The target is a metallopeptidase family protein from Opitutaceae.

Target sequence: MTLNDLRKIAAAEISATIAELSPPLRPHAERIPVLCHDHPSPEILGAEFEPDILGLFVGPAHGDSIGDEVGPPTQILLFLSNLWDYAEHDRETFLDEVHITYLHELGHYFGWDEDDLAERDLD

Starting nanobody, numbered sequentially along the chain: EVQLQASGGGLVQAGGSLRLSCAASGSSFRIRSAAWYRQSPGKERELVAKSNNGITYYADSVKGRFTISNDAAKNTVDLQMNSLKPEDTAVYYCNAVFGDRDERFGVQLDVWGQGTQVTVSS

Predicted complex (target, then binder):
């Protein structure tokens, strides 16, 4: 599997995941860009994150707006090589983990904490 | 839910001082970076001071007069403003990026406080 192959199947899984969302949630998910990278860059990692993170939520949450366009826009990052390695190079496990990771990070947009996400089987 | 509350604004004469404070509440997330911005009437919002991992940045117009500082115990970010000038008159906004990580997932949540007015009279 090349990185380009992983991007294609991850994009399809994300689209399917969004389509399965309930009507109140789906329009919000459709507006949030999902960016698929190989690995997190040093700028993203800083001192806080390990290089093997699977995903990252960036930006303001839903309803947390001062009408300001200065900060980073809301976005979800997925780190495809880390996901592939975590899945032990198994396609079905990779797609399951893309699904879980995407929904986990999307949950932060809605203000769900780690306990909320665990209750939804998204840990 | 993480919230930021900015306070400390007011009216002061030129040459005076004010200390702005920005307090975080609501979550166990850690502050990765914090910043103060300002917006004068008819102008775009501009970065005034930023603190990220102990490294600070100041706009040229405020260097030597303003100092950003953190208090991890109080979970606050302050802006000490000395030698104030009428040009410093603006609404001041605090911003913080909160980060956290479990085993596999990260978050960088961008949060803004409501503005606090600083008015410097000549």
């Amino acid at each position: 599997m090349t990185l380009n192959d992983l991007r294609k199947i991850a994009a399809a899984e994300i689209s399917a995941t969004i389509a399965e969302l309930s009507p109140p949630l789906r329009p919000h998910a459709e507006r949030i860009p999902v960016l698929c990278h190989d690995h997190p860059s040093p700028e993203i990692l800083g001192a806080e994150f390990e290089p093997d993170i699977l995903g990252l939520f960036v930006g303001p949450a839903h309803g947390d707006s001062i009408g300001d366009e200065v900060g980073p826009p809301t976005q979800i990052l997925l780190f495809l090589s880390n996901l592939w390695d975590y899945a032990e190079h198994d396609r079905e496990t990779f797609l399951d983990e893309v699904h879980i990771t995407y929904l986990h990070e999307l949950g932060h947009y809605f203000g769900w904490d780690e306990d909320d996400l665990a209750e939804r089987d998204l840990d | 839910e993480v919230q930021l509350q900015a306070s400390g604004g007011g009216l002061v004469q030129a040459g005076g001082s004010l200390r702005l404070s920005c307090a975080a509440s609501g979550s166990s997330f850690r502050i990765r970076s914090a910043a103060w911005y300002r917006q004068s009437p008819g102008k775009e919002r501009e970065l005034v001071a930023k603190s990220n991992n102990g490294i600070t940045y100041y706009a040229d117009s405020v260097k030597g007069r303003f100092t950003i500082s953190n208090d991890a115990a109080k979970n606050t970010v302050d802006l000490q403003m000395n030698s104030l000038k009428p040009e410093d008159t603006a609404v001041y906004y605090c911003n913080a990026v909160f980060g956290d990580r479990d085993e596999r997932f990260g978050v960088q949540l961008d949060v803004w406080g409501q503005g606090t007015q600083v008015t410097v009279s000549s």

All the structures and binding outcomes here come from computation, and none has been measured.

## Variant 1: R32D/R104Y

We begin with R32D/R104Y, which ranks far below the starting design. Originally, R32 in the binder's CDR1 rests against target E48. R104 in CDR3 lies against target L54 and Y86, forms a salt bridge with E97, and hydrogen-bonds to Y86 and the D123 backbone. The variant cannot be placed reliably on the target. Losing positive charge beside acidic residues is a plausible cause, though we cannot separate the two substitutions.

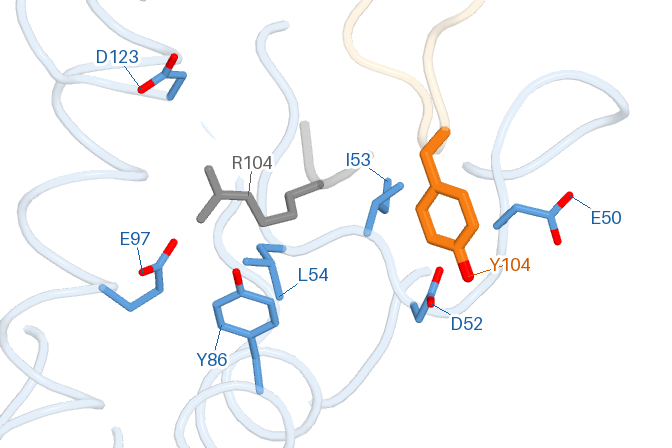
R104Y laid onto the earlier pose near target L54, Y86 and E97, with the old side chain gray, the new one orange and target residues blue. These views use one predicted model apiece and draw its polar contacts as dashes; the text follows the consensus of the predictions, so the two can differ.

## Variant 2: S28T/N52H

S28T/N52H ranks higher than the start and becomes the best design so far. Neither position, in CDR1 and CDR2 respectively, touches the target consistently before or after. Elsewhere, binder S33 and A35 meet target V70, and binder Y37 hydrogen-bonds to the target's D68 backbone, while binder R104 and W112 give up some contact. Any benefit seems indirect.

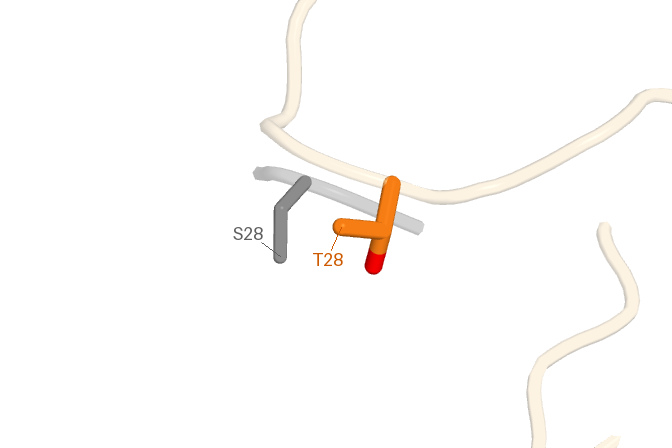
S28T, with no target residue close enough to draw.

## Variant 3: G99I/R104N

Adding G99I/R104N gives what is expected to be a much weaker binder, with no dependable pose. Within CDR3, G99 only grazes target E48, whereas R104 is closely engaged. Asparagine lacks the charge to pair with target E97 and probably the reach to cover L54 and Y86, although the isoleucine may also contribute.

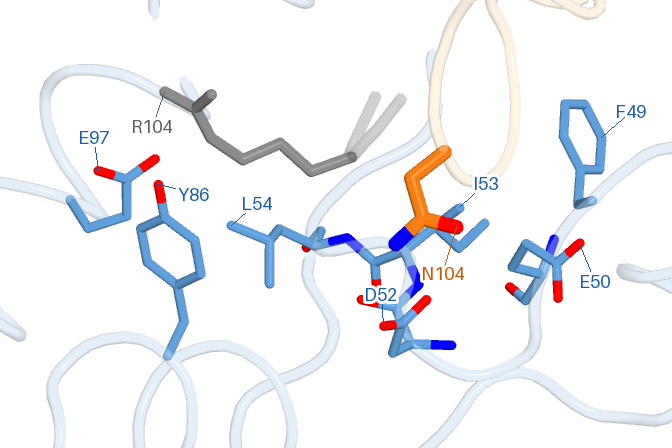
R104N laid onto the earlier pose, beside target L54, Y86 and E97.

## Variant 4: A96L/F105V

A96L/F105V is far inferior by the score. Beforehand, A96 at the base of CDR3 just brushes target V70, and the binder's F105 ring sits against target T101, H104 and D123. Afterward, the binding geometry is uncertain. Leucine might crowd its surroundings, or valine might be too short to replace the ring.

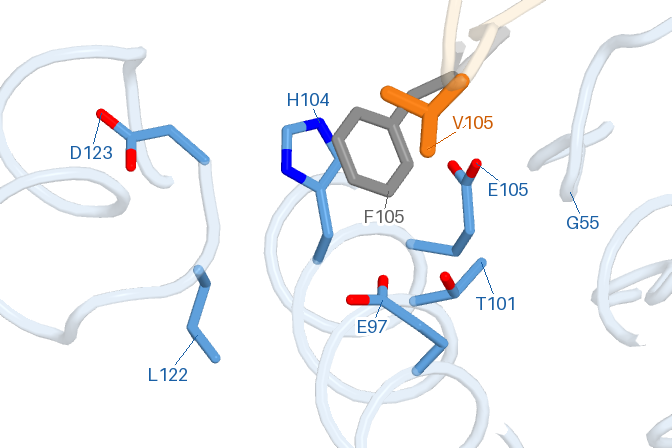
F105V among target T101, H104, E105 and D123.

## Variant 5: F105Y

F105Y on its own ranks lower than the best design so far. Tyrosine keeps the ring's contacts with target T101, H104 and D123, so these don't explain the drop. Farther away, binder S33, A35 and Y37 lose their contacts with target V70 and D68, while binder W112 regains V70. Perhaps accommodating the hydroxyl shifts the nanobody.

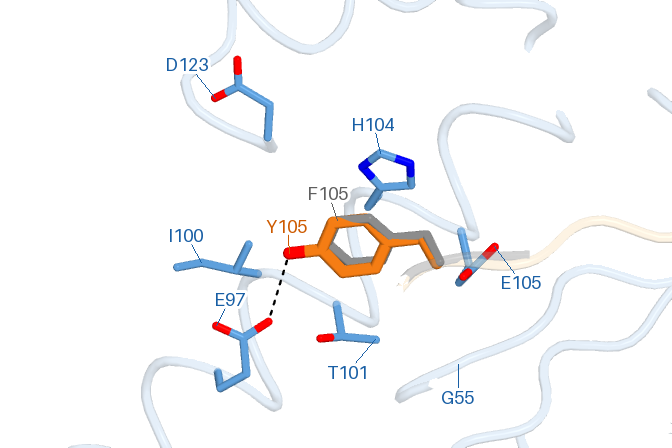
F105Y with target E97, T101, H104 and D123.

## Variant 6: F98L/G99V

With F98L/G99V, the nanobody is expected to be a stronger binder, and both CDR3 substitutions carry forward. Position 98 has no lasting target contact either way. At 99, glycine's glancing contact with target E48 gives way to valine nestled against E48 and F49. Binder R32 also rearranges, trading a hydrogen bond to the target's E43 backbone for one to L45. Valine's added nonpolar surface is a likely explanation, but its effect is not isolated.

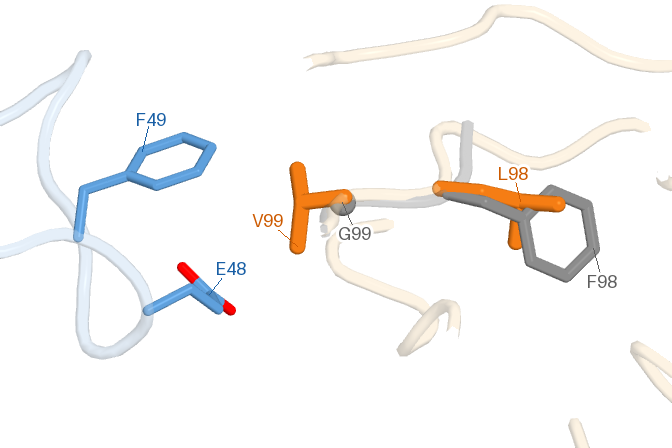
F98L/G99V with target E48 and F49.

## Variant 7: R101E

R101E drops far down the ranking. In the best design so far, this CDR3 arginine lies along target F49 and E50 and forms a salt bridge with D52. Glutamate brings negative charge to that acidic loop, and repulsion probably explains why no convincing complex emerges.

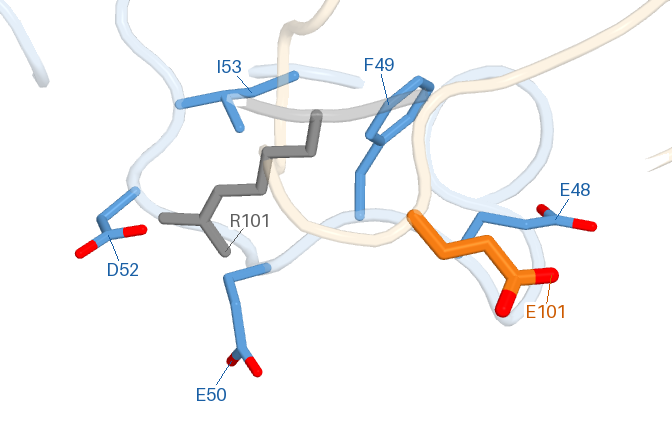
R101E laid onto the earlier pose, near target F49, E50 and D52.

## Variant 8: F105R

F105R ranks about level with the best design so far, so phenylalanine stays. Arginine preserves contact with target T101 and H104, adding a hydrogen bond to T101 and a salt bridge with E97. An aromatic ring is therefore not essential in these predictions. The new polar bonds may only offset the cost of taking a charged group out of water.

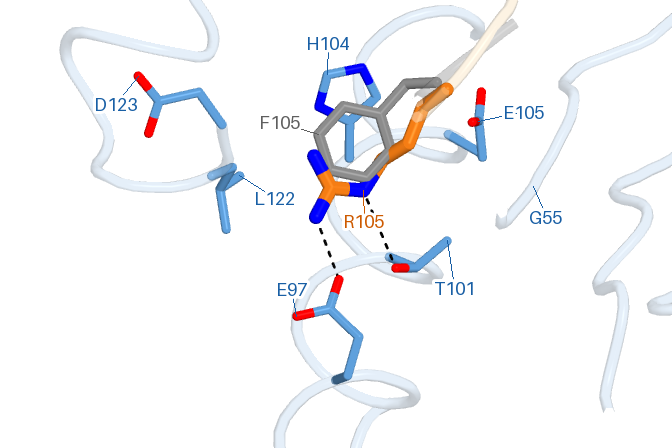
F105R beside target E97, T101 and H104.

## Variant 9: D100V/F105S

D100V/F105S is expected to be a weaker binder. Binder position 100 only skims target F49 with either residue. Serine at 105 leaves target T101 and H104, instead touching G55 and hydrogen-bonding to E105. Meanwhile, the backbones of binder G106 and D110 lose hydrogen bonds to target E105 and G59, respectively, suggesting that this pair loosens the seating of CDR3.

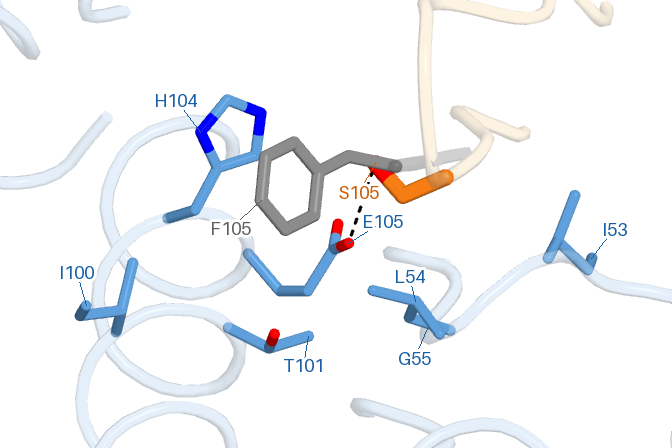
F105S with target G55, T101, H104 and E105.

## Variant 10: R32W/G106N

R32W/G106N ranks much lower, and its placement is unresolved. In the best design so far, binder R32 hydrogen-bonds to the backbone of target I44 and L45 and pairs with E48, a combination tryptophan cannot reproduce. Binder G106 bonds backbone to backbone with the target strand at G55 and F57, where a side chain may not fit. Either substitution could be responsible.

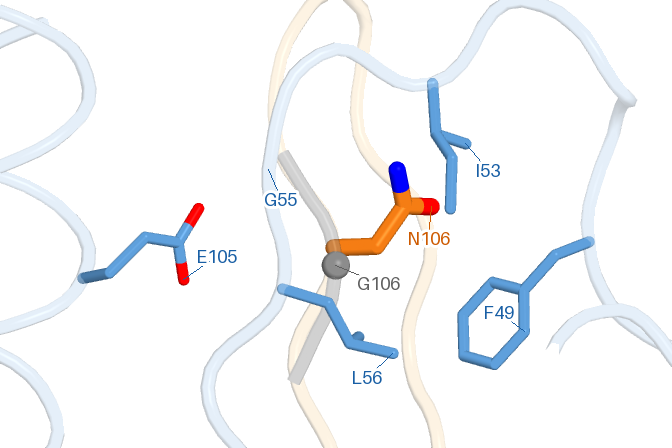
G106N near target G55, L56 and E105.

## Variant 11: R32K/V99L

By the score, R32K/V99L is greatly inferior. Leucine retains valine's contacts with target E48 and F49, but lysine loses arginine's bonds to target I44, L45 and E48. This suggests that position 32 needs arginine's broad, hydrogen-bonding guanidinium group as well as its charge, although a cost from the larger leucine remains possible.

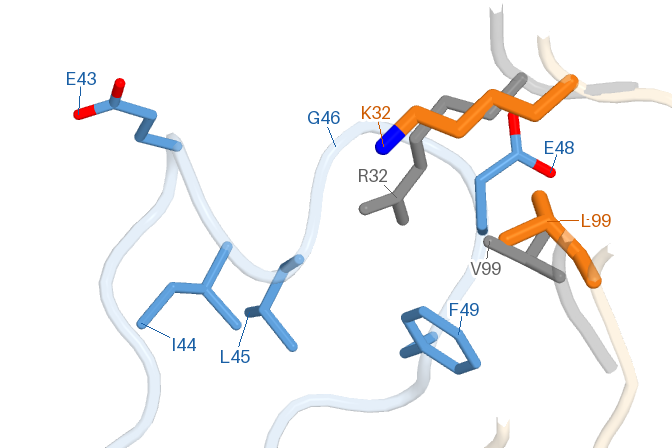
R32K/V99L with target I44, L45, E48 and F49.

## Variant 12: R104F

R104F is expected to make a far weaker binder. Here the arginine lies against target L54 and Y86 and hydrogen-bonds to Y86. With phenylalanine, no trustworthy pose appears. This variant isolates position 104, and we can infer that bulk alone does not replace arginine's charge, flexibility and hydrogen bonding.

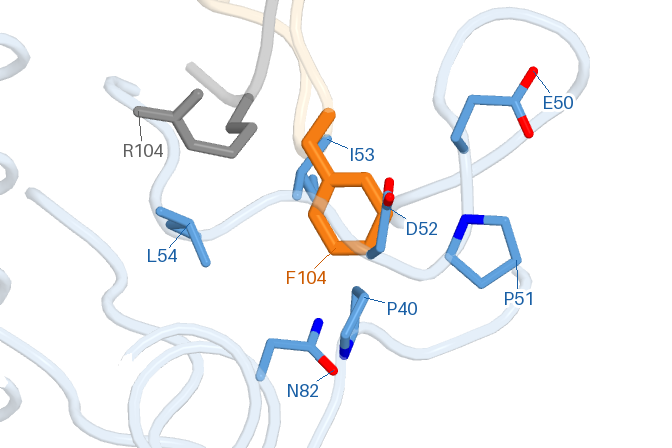
R104F laid onto the earlier pose, near target D52, I53 and L54.

## Variant 13: D100P/F105I

D100P/F105I ranks far below the best design so far. Proline fits more closely against target F49 than aspartate does, but isoleucine abandons target T101 and H104 and only grazes F49. Binder R32 also loses its bonds to the target backbone. A rigid proline, a branched isoleucine or both may reshape CDR3.

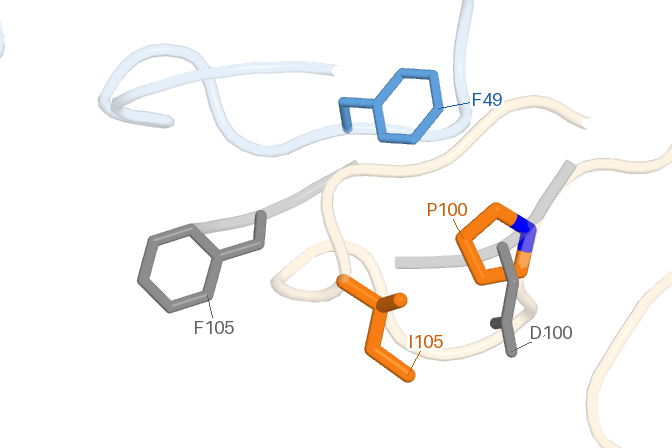
D100P/F105I beside target F49, with the old binder laid onto the new pose.

## Variant 14: R104F/L109W

R104F/L109W comes out far inferior by the score, without a reliable complex. It replaces both the arginine beside target L54 and Y86 and the CDR3 leucine against target F57. Because R104F does similar damage alone, we learn only that tryptophan does not rescue it.

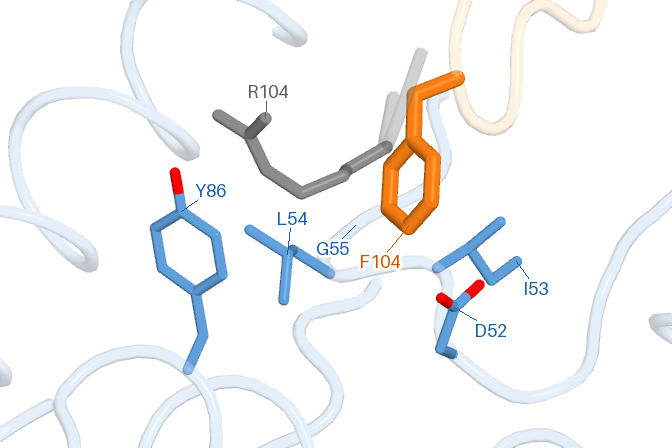
R104F laid onto the earlier pose, with target L54, G55 and Y86.

## Variant 15: R32M/L109M

A weaker binder is expected from R32M/L109M. Methionine at 109 keeps target F57 and also reaches A61 and H108. Methionine at 32 touches target E48 but cannot supply arginine's salt bridge or its bonds to the I44 and L45 backbone. Those losses may outweigh the gains, even though binder R30 now pairs with target E48.

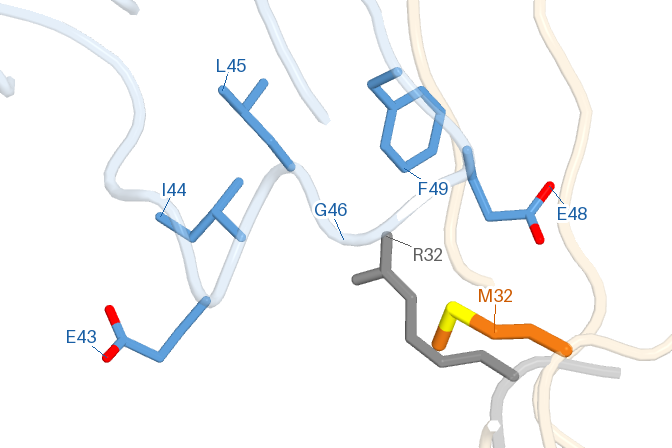
R32M near target I44, L45 and E48.

## Variant 16: D102K

D102K ranks higher and is kept. The CDR3 aspartate sits close to target E114, negative beside negative. Lysine rests against that glutamate, probably relieving the repulsion, although no salt bridge is modelled. Elsewhere, binder A35 and N95 gain contact with target V70 and E69, respectively, and binder Y37 trades its contact with target V70 for a hydrogen bond to the D68 backbone.

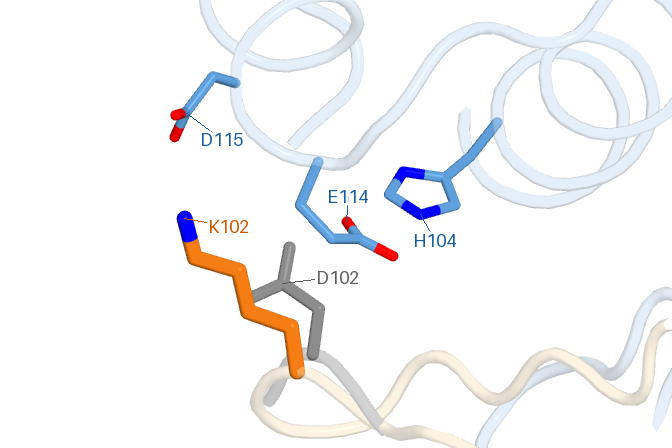
D102K with target H104, E114 and D115.

## What this target wants

The best design overall carries S28T/N52H/F98L/G99V/D102K. It ranks far above the start, and its interface is predicted with confidence.

Final sequence: EVQLQASGGGLVQAGGSLRLSCAASGSTFRIRSAAWYRQSPGKERELVAKSHNGITYYADSVKGRFTISNDAAKNTVDLQMNSLKPEDTAVYYCNAVLVDRKERFGVQLDVWGQGTQVTVSS

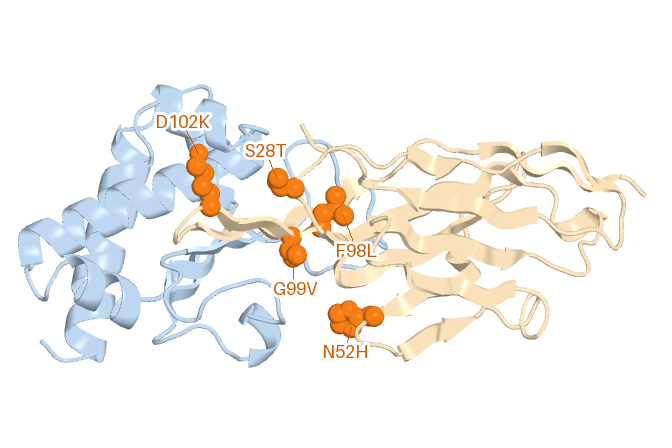
The final complex, with the target pale blue, the binder pale orange and side chains that differ from the start as orange spheres.

The predictions favor a CDR3 that runs along the target's strand, with binder R104, G106, Q108 and D110 bonding backbone to backbone with target L54, G55, F57 and G59. Nonpolar V107 and L109 on the binder cover target F57, while binder A35, Y37, K50, N95 and W112 meet the target loop spanning I66 to V70.

Around that core, they favor positive side chains facing an acidic surface. Single substitutions support arginine at binder positions 101 and 104 and lysine at 102. Paired substitutions suggest, less firmly, arginine at 32, a compact valine at 99 and glycine at 106. At 105, phenylalanine and arginine serve about equally well against target T101 and H104.

They disfavor acidic residues at binder positions 101 and 102, an aromatic ring at 104 and tyrosine at 105. Short or beta-branched residues at 105 also look risky, though they appear only alongside other substitutions.